# Reading a minibinder interface on a Nocardia CENP-V/GFA protein

Picture a phenylalanine in a loop, its greasy ring right next door to a charged aspartate. That ring was one landmark of our site on a CENP-V/GFA domain-containing protein from Nocardia. Facing it was a helical minibinder of 71 residues. Every structure and every gain or loss of binding described here came from computation, and none was checked by experiment.

The target sequence: MNGGCLCGNIRFSASGEPDFPHLCSCAHCQRLSGAPVMSWVSFPEEGFVWTGPGGEPTWFETFPQICRGFCAKCGSSVASKGDETGLIGVTITALDDHAGLVPVKQSFAHNAVPWLAPLG

The starting binder: SLKEMVERERKITREAVEELSRIRDPGEFEDALQALLVRKYKIPADDDAAHMRIINRAMKEWRARLRALAQ

Backbone model:
Amino acid sequence: MNGGCLCGNIRFSASGEPDFPHLCSCAHCQRLSGAPVMSWVSFPEEGFVWTGPGGEPTWFETFPQICRGFCAKCGSSVASKGDETGLIGVTITALDDHAGLVPVKQSFAHNAVPWLAPLG
Amino acid sequence: SLKEMVERERKITREAVEELSRIRDPGEFEDALQALLVRKYKIPADDDAAHMRIINRAMKEWRARLRALAQ
């Protein structure tokens, strides 16, 4: 599957199977996106490649050894990774084709804003 | 210290992933993990930062193990 940021500077290709499409309303997801919820899906790091002219996204360490990747040119949040986990997360809407990736859970639903009903 | 916190939370993560390793559903795993952090490790339910750090790492490690077993 292929995807990237709004401006095309950050692009990726993932050849592994997508895993655990979900929503997250934790405090970091809300502040980093400006949206009440973010959408995520993971891929094996094996077979995941950054393919855009900008190479890898800019990484921000939100917690020790857990990073969020964003495009420094357009601001798009595109990725999340933890050291030694063997998985990389991407935002579902960063994928060019995400029709089959329906979120199955909302993590940190207790942090969700009161004016938008959480999933399920 | 920050280093001590990271080491402690990685130990909790390893123990929790091992203890909950029979769970196959990601939603069920996340809920069980949250309860375990409160009940066994005494991390208050409203300590969102600690829960977010541990749950994010544990979910990734647990899912990697499940994908390896599904080979």

Let's walk along the starting model. Our ring, target Phe20, touched binder Pro26, Met59 and Arg63. The binder's third helix supplied most of the contacts, from Asp48 beside target His110 and Asn111 to Arg67 against target Pro44. Its first helix reached target Pro64, Gln65 and Glu84, while its second brought acidic side chains to target Lys105.

A script chose the mutations, and each trial was built on and compared with the best design so far, which I'll call the reference.

## Trial 1: R63N

When R63N was introduced into the reference, predicted binding weakened. Binder Arg63, on the third helix, had lain against target Asp19 and Phe20 and formed a salt bridge with the aspartate. The variant could not be placed reliably, so we can only infer that short, polar asparagine replaced neither the charge nor the packing. The starting design remained the reference.

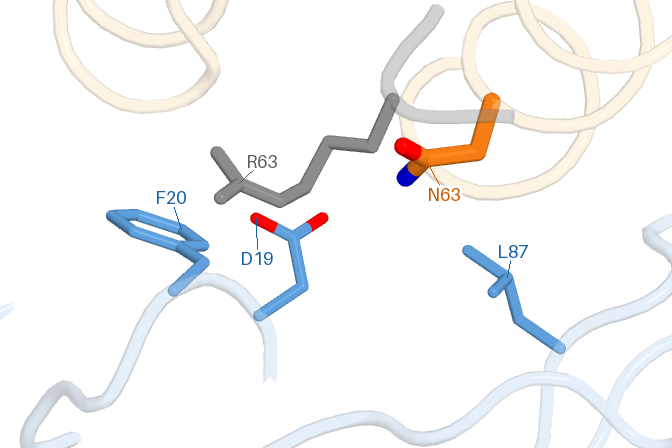
R63N beside target Asp19, Phe20 and Leu87, with the old side chain in gray, the new one in orange and target residues in blue. Throughout, dashed lines are the polar contacts of just the one model drawn; the discussion ignores those that don't recur across predictions.

## Trial 2: H51F/M59Q

Under H51F/M59Q, the computed affinity moved downward. On the binder's third helix, His51 had grazed target Phe108, and Met59 had rested on target Phe20. Glutamine may have been a poorer partner for that ring, but with paired mutations and no trustworthy model of the complex, I can't assign the blame. Neither was kept.

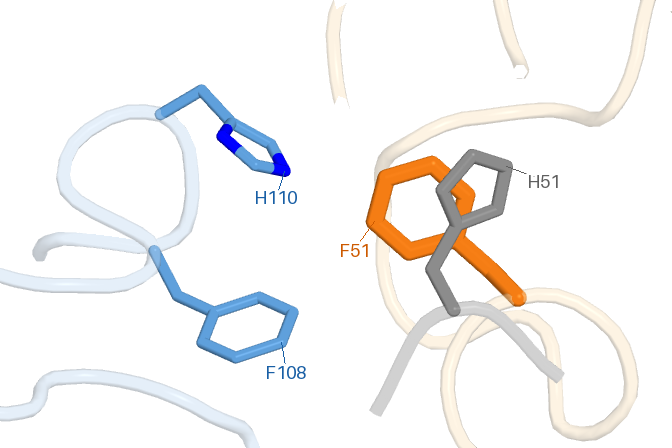
H51F near target Phe108 and His110.

## Trial 3: E9D

The predicted verdict on E9D was improved binding. Now, binder position 9 sat on the first helix, and neither glutamate nor the shorter aspartate held a lasting contact with the target. Elsewhere, binder Arg57 and Glu61 picked up target Thr85, and binder Arg67 formed a salt bridge with target Asp19. Binder Lys60 and Arg63 let go of target Lys81 and Phe20, respectively. The contacts did not explain how this mutation brought that about. E9D entered the reference.

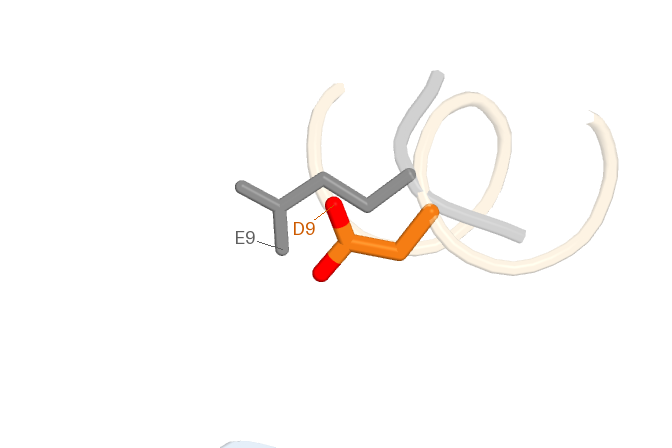
E9D, with no target residue near enough to be drawn.

## Trial 4: D48S/R67H

Following D48S/R67H, modelled binding was reduced. Binder Asp48 had hydrogen-bonded to target His110 and Asn111, whereas serine only brushed the asparagine. Far along the same helix, binder Arg67 had engaged target Glu17, Asp19 and Pro44, whereas histidine just skimmed target Leu87. Both replacements gave up reach and charge, so either could have been responsible. The reference stood.

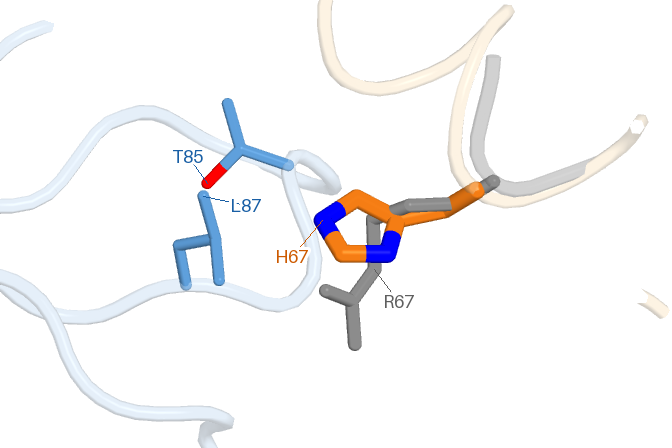
R67H near target Thr85 and Leu87, with the old binder laid onto the new pose.

## Trial 5: R10Y/D31S/I55L

When R10Y/D31S/I55L went into the reference, binding was predicted to weaken. On the first helix, binder Arg10 had offered a hydrogen bond to target Gln65 and a salt bridge to target Glu84; tyrosine hardly reached the glutamine. On the second, binder Ser31 lacked the aspartate's salt bridge to target Lys105. Binder Leu55 still lay against target Phe108, as isoleucine had. The lost charge pairs seemed the likelier cause, although some packing also disappeared elsewhere. The set was dropped.

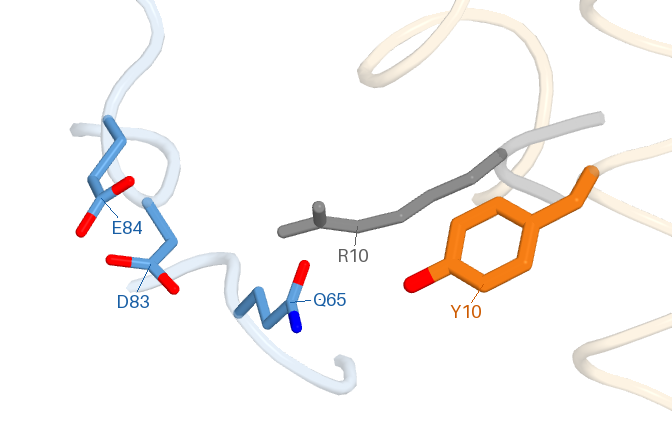
R10Y beside target Gln65, Asp83 and Glu84.

## Trial 6: L2F/D31R

Under L2F/D31R, the expected affinity fell. Binder Leu2, near the start of the first helix, had leaned on target Pro64, and binder Asp31 had paired with target Lys105. An arginine there would plausibly repel the lysine, but the variant's position was too uncertain to show this or to judge the bulkier phenylalanine. The reference was unchanged.

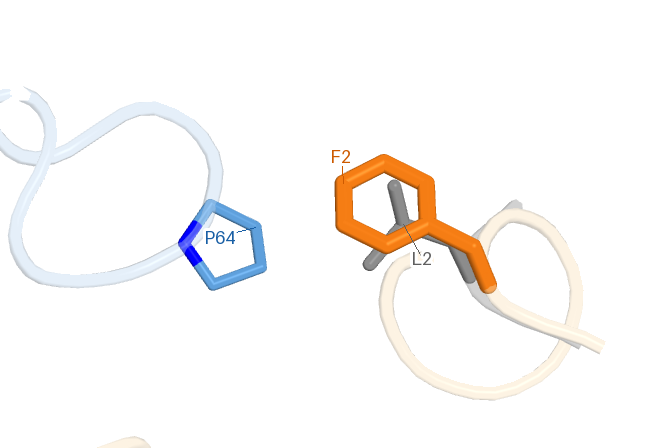
L2F next to target Pro64.

## Trial 7: L2F/R53T/R57E

The verdict on L2F/R53T/R57E was greatly reduced predicted binding. Besides the binder's Leu2 on target Pro64, the reference had Arg53 against target Phe63, and Arg57 touching target Thr85 and hydrogen-bonding to the backbone of target Asp83. No dependable arrangement emerged for the variant. My inference is that glutamate, negative and unable to donate that bond, suited this acidic loop poorly, though the other mutations may have contributed. None was retained.

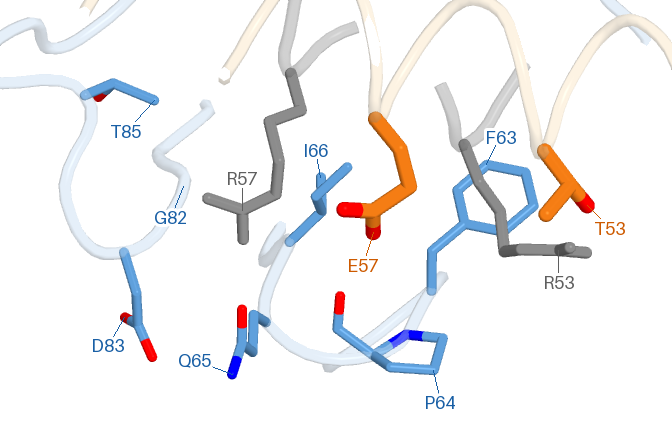
R57E and R53T among target residues including Phe63, Ile66, Asp83 and Thr85.

## Trial 8: E61V/R63M

Following E61V/R63M, computed binding was enhanced. Binder Val61 sat against target Thr85 as glutamate had, but without bringing a negative charge toward the acidic loop. Binder Met63 gave up the salt bridge to target Asp19, yet kept touching that residue and target Leu87, and added target Phe20. Binder Glu30 also gained a salt bridge to target Lys105.

Remember the asparagine at position 63? The comparison suggested that a long side chain able to pack might matter more than charge, though neither mutation here was tested alone. Both joined the reference.

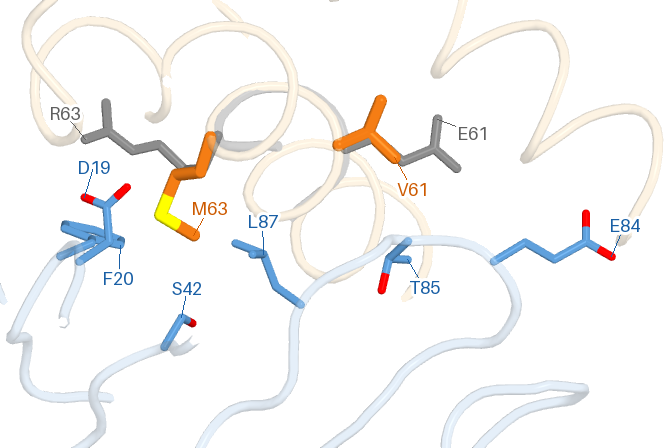
R63M and E61V with target residues including Asp19, Phe20, Thr85 and Leu87.

## Trial 9: R10I/P26D

When R10I/P26D was introduced, modelled binding weakened. Binder Ile10 lost the arginine's polar links to target Gln65 and Glu84. On the second helix, binder Asp26 kept the proline's contact with target Phe20 but put a negative charge close to target Asp19. Lost attraction and added repulsion were both plausible causes, and the pair was discarded.

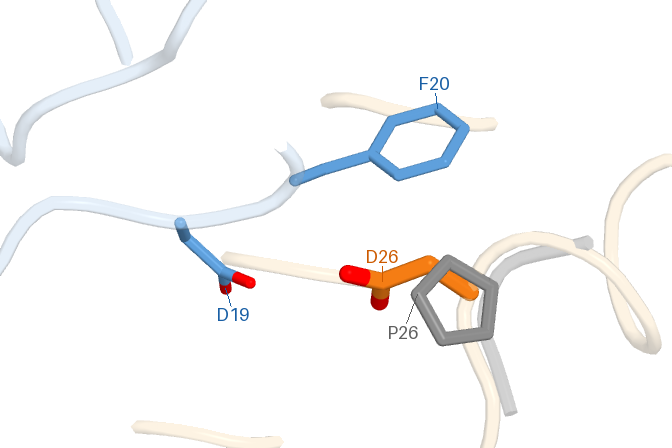
P26D beside target Asp19 and Phe20.

## Trial 10: R57L

Under R57L, the predicted affinity moved downward. Binder Leu57 found a hydrophobic partner in target Ile66, as did neighbouring binder Asn56. But the arginine's backbone hydrogen bond to target Asp83 and its contact with target Thr85 vanished, along with the salt bridges from binder Arg10 and Glu30. With just one mutation to consider, we can infer that the new packing did not repay the polar losses. Arg57 stayed.

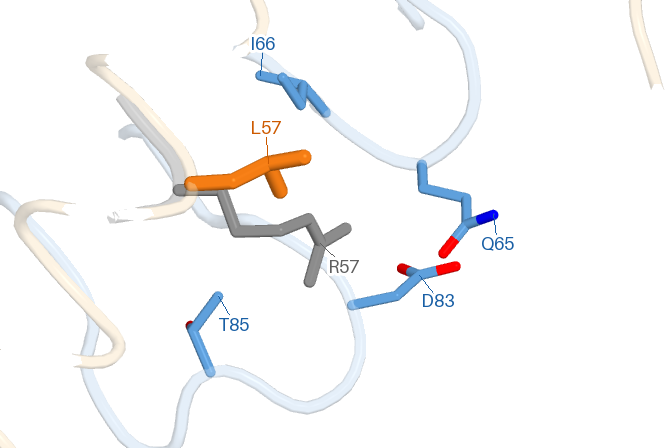
R57L among target Gln65, Ile66, Asp83 and Thr85.

## Trial 11: N56D/M59R/M63R

The computed verdict on N56D/M59R/M63R was improved binding. On the third helix, binder Asp56 stayed at the fringe of target Ser80, much like the asparagine before it. Binder Arg59 took over the methionine's place on target Phe20, and the restored Arg63 traded contact with that ring for its old salt bridge to target Asp19. Binder Glu30 lost some packing. Added positive charge near the target aspartate may have helped, with long side chains still available to pack, but no mutation was isolated. All were carried forward.

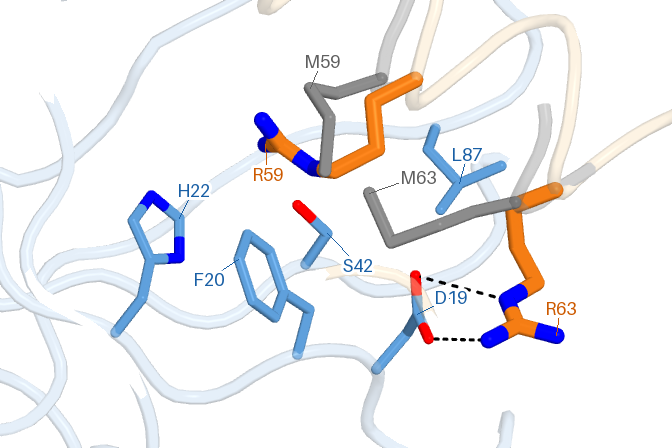
M63R and M59R with target Asp19, Phe20, His22, Ser42 and Leu87.

## Trial 12: D48S/R59P/A64L

Following D48S/R59P/A64L, predicted binding was sharply reduced. Binder Ser48 lost the hydrogen bonds to target His110 and Asn111, and binder Pro59 lost hold of target Phe20. Proline also lacks the backbone hydrogen that a helix uses, so it may have disturbed the third helix itself. Binder Leu64 reached target Gly86, but nearby contacts with target Thr85 and Pro44 slipped away. The reference held.

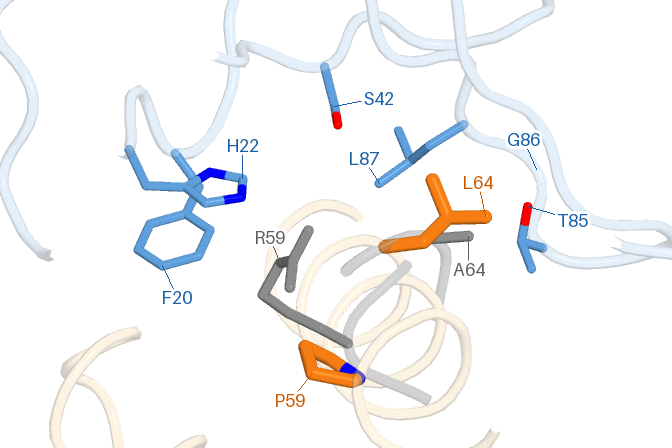
A64L and R59P with target residues including Phe20, Thr85, Gly86 and Leu87.

## Trial 13: R53A/R59E

Under R53A/R59E, the modelled affinity dropped steeply. Curiously, binder Ala53 still touched target Phe63, and binder Glu59 still touched target Phe20. Other contacts came and went without clearly explaining so large a fall. Charge offered one possibility: the binder shed arginines and gained a carboxylate in the neighbourhood of target Asp19. Neither mutation survived.

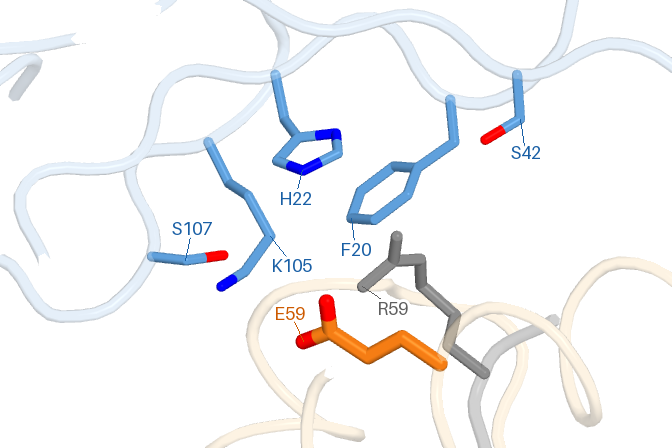
R59E among target Phe20, His22, Ser42, Lys105 and Ser107.

## Trial 14: E30Q/M52S/V61K

When E30Q/M52S/V61K was introduced, expected binding weakened greatly. On the third helix, binder Met52 had nestled among target Cys26, His28, Phe63 and Phe108; little serine reached only the phenylalanines. Binder Gln30 kept the hydrogen bond to target Ser107 but lost the salt bridge to target Lys105, while binder Lys61 added a bond to the backbone of target Glu84. An underfilled pocket was a reasonable suspect, though inseparable from the charge changes. The variant was set aside.

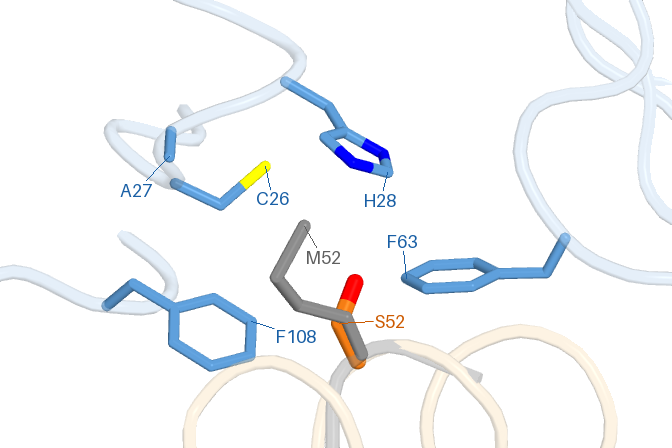
M52S amid target Cys26, Ala27, His28, Phe63 and Phe108.

## Trial 15: M5V/D48E/R67D

The verdict on M5V/D48E/R67D was a large loss of predicted binding. Binder Glu48 bonded to target Asn111 but no longer to His110, hinting that length mattered even with charge preserved. Binder Asp67 lost the arginine's contact with target Pro44. On the first helix, binder position 5 shifted from target Pro64 to Phe63, a ring that binder Ala49 and Met52 now left. The cost may have been spread across this rearranged interface, and nothing was kept.

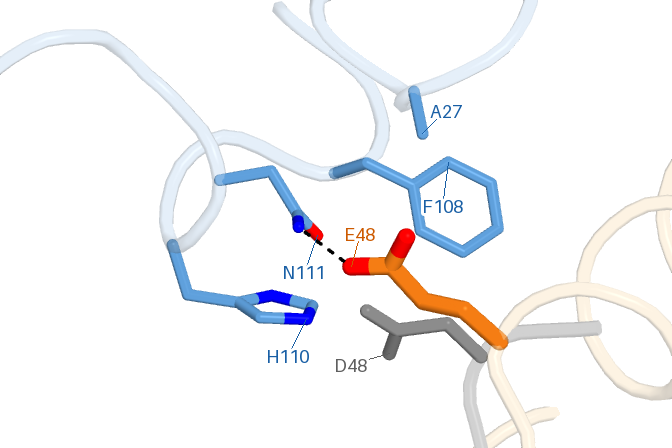
D48E near target Ala27, Phe108, His110 and Asn111.

## Trial 16: E30F

Following E30F, computed binding was reduced. The binder's new ring lay against target Lys105, Ser107 and Phe108, and binder Arg59 even gained polar links to target Asp19 and Ser42. But phenylalanine could make neither the glutamate's salt bridge to the lysine nor its hydrogen bond to the serine. This loop apparently preferred a charged partner to extra bulk, and Glu30 remained.

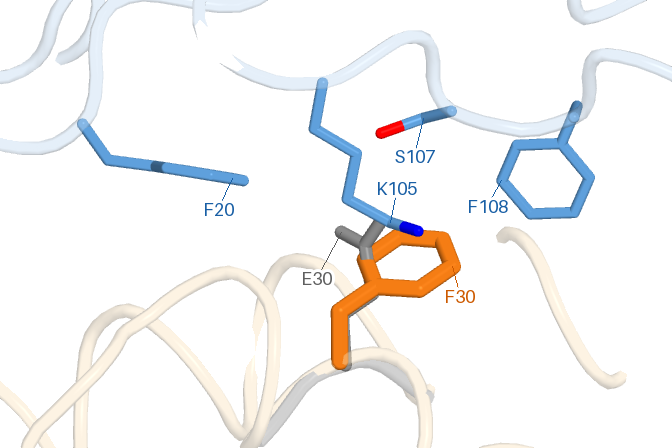
E30F with target Phe20, Lys105, Ser107 and Phe108.

## Trial 17: R10L/R57F/K60Q

When R10L/R57F/K60Q entered the design, predicted binding weakened severely. Binder Arg10 and Arg57 had made polar links to target Glu84 and Asp83, and binder Lys60 had stretched across target Thr85 and Leu87. The variant's placement was unresolved, but stripping positive charge from around that acidic loop was a plausible cause. The reference was retained.

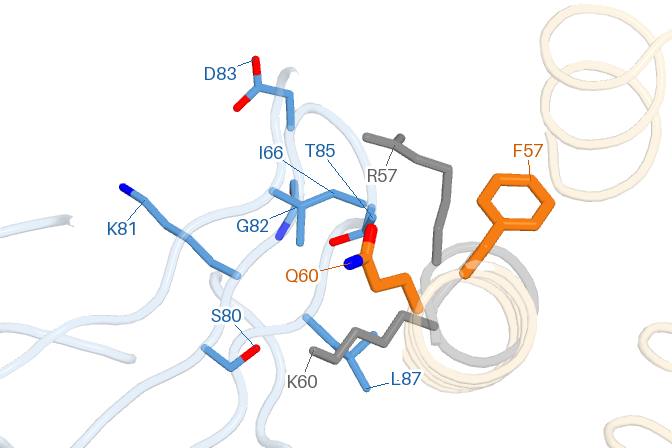
K60Q and R57F near target Lys81, Asp83, Thr85 and Leu87, with the variant laid onto the earlier design's pose.

## What this target wants from a binder

The best design overall came from trial 11 and differed from the start by E9D/N56D/M59R/E61V, position 63 having returned to arginine. Its predicted binding was far better than the starting binder's, and its interface was modelled with confidence.

The final sequence: SLKEMVERDRKITREAVEELSRIRDPGEFEDALQALLVRKYKIPADDDAAHMRIIDRARKVWRARLRALAQ

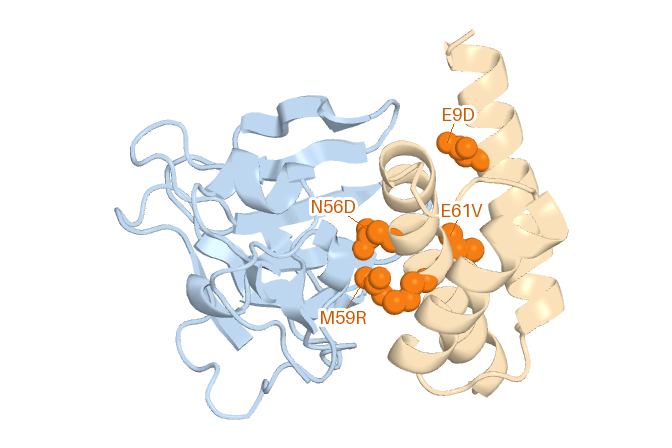
The whole final complex, with the target in pale blue, the binder in pale orange and side chains that differ from the start as orange spheres.

So what should you take home? The predictions favored a hydrophobic contact patch flanked by matched polar partners. The cleanest evidence, from single mutations, supported binder Glu30 facing target Lys105 and Ser107, binder Arg57 bonding to the backbone of target Asp83, and binder Arg63 beside target Asp19. Methionine also appeared acceptable at 63, suggesting a need for length.

Combined mutations pointed, less firmly, to binder Met52 filling the pocket by target Phe63 and Phe108, binder Asp48 meeting target His110 and Asn111, and binder Arg10 and Asp31 pairing with target Glu84 and Lys105, respectively. They also favored a long side chain such as arginine at binder position 59 on target Phe20, valine at 61 on target Thr85, and arginine at 67 on target Pro44.

The predictions argued against acidic residues at binder positions 26, 57 and 59, proline within the third helix, and shortening side chains that had to reach. Above all, they favored keeping well-placed polar links at binder positions 30 and 57 over trading them for hydrophobic contact.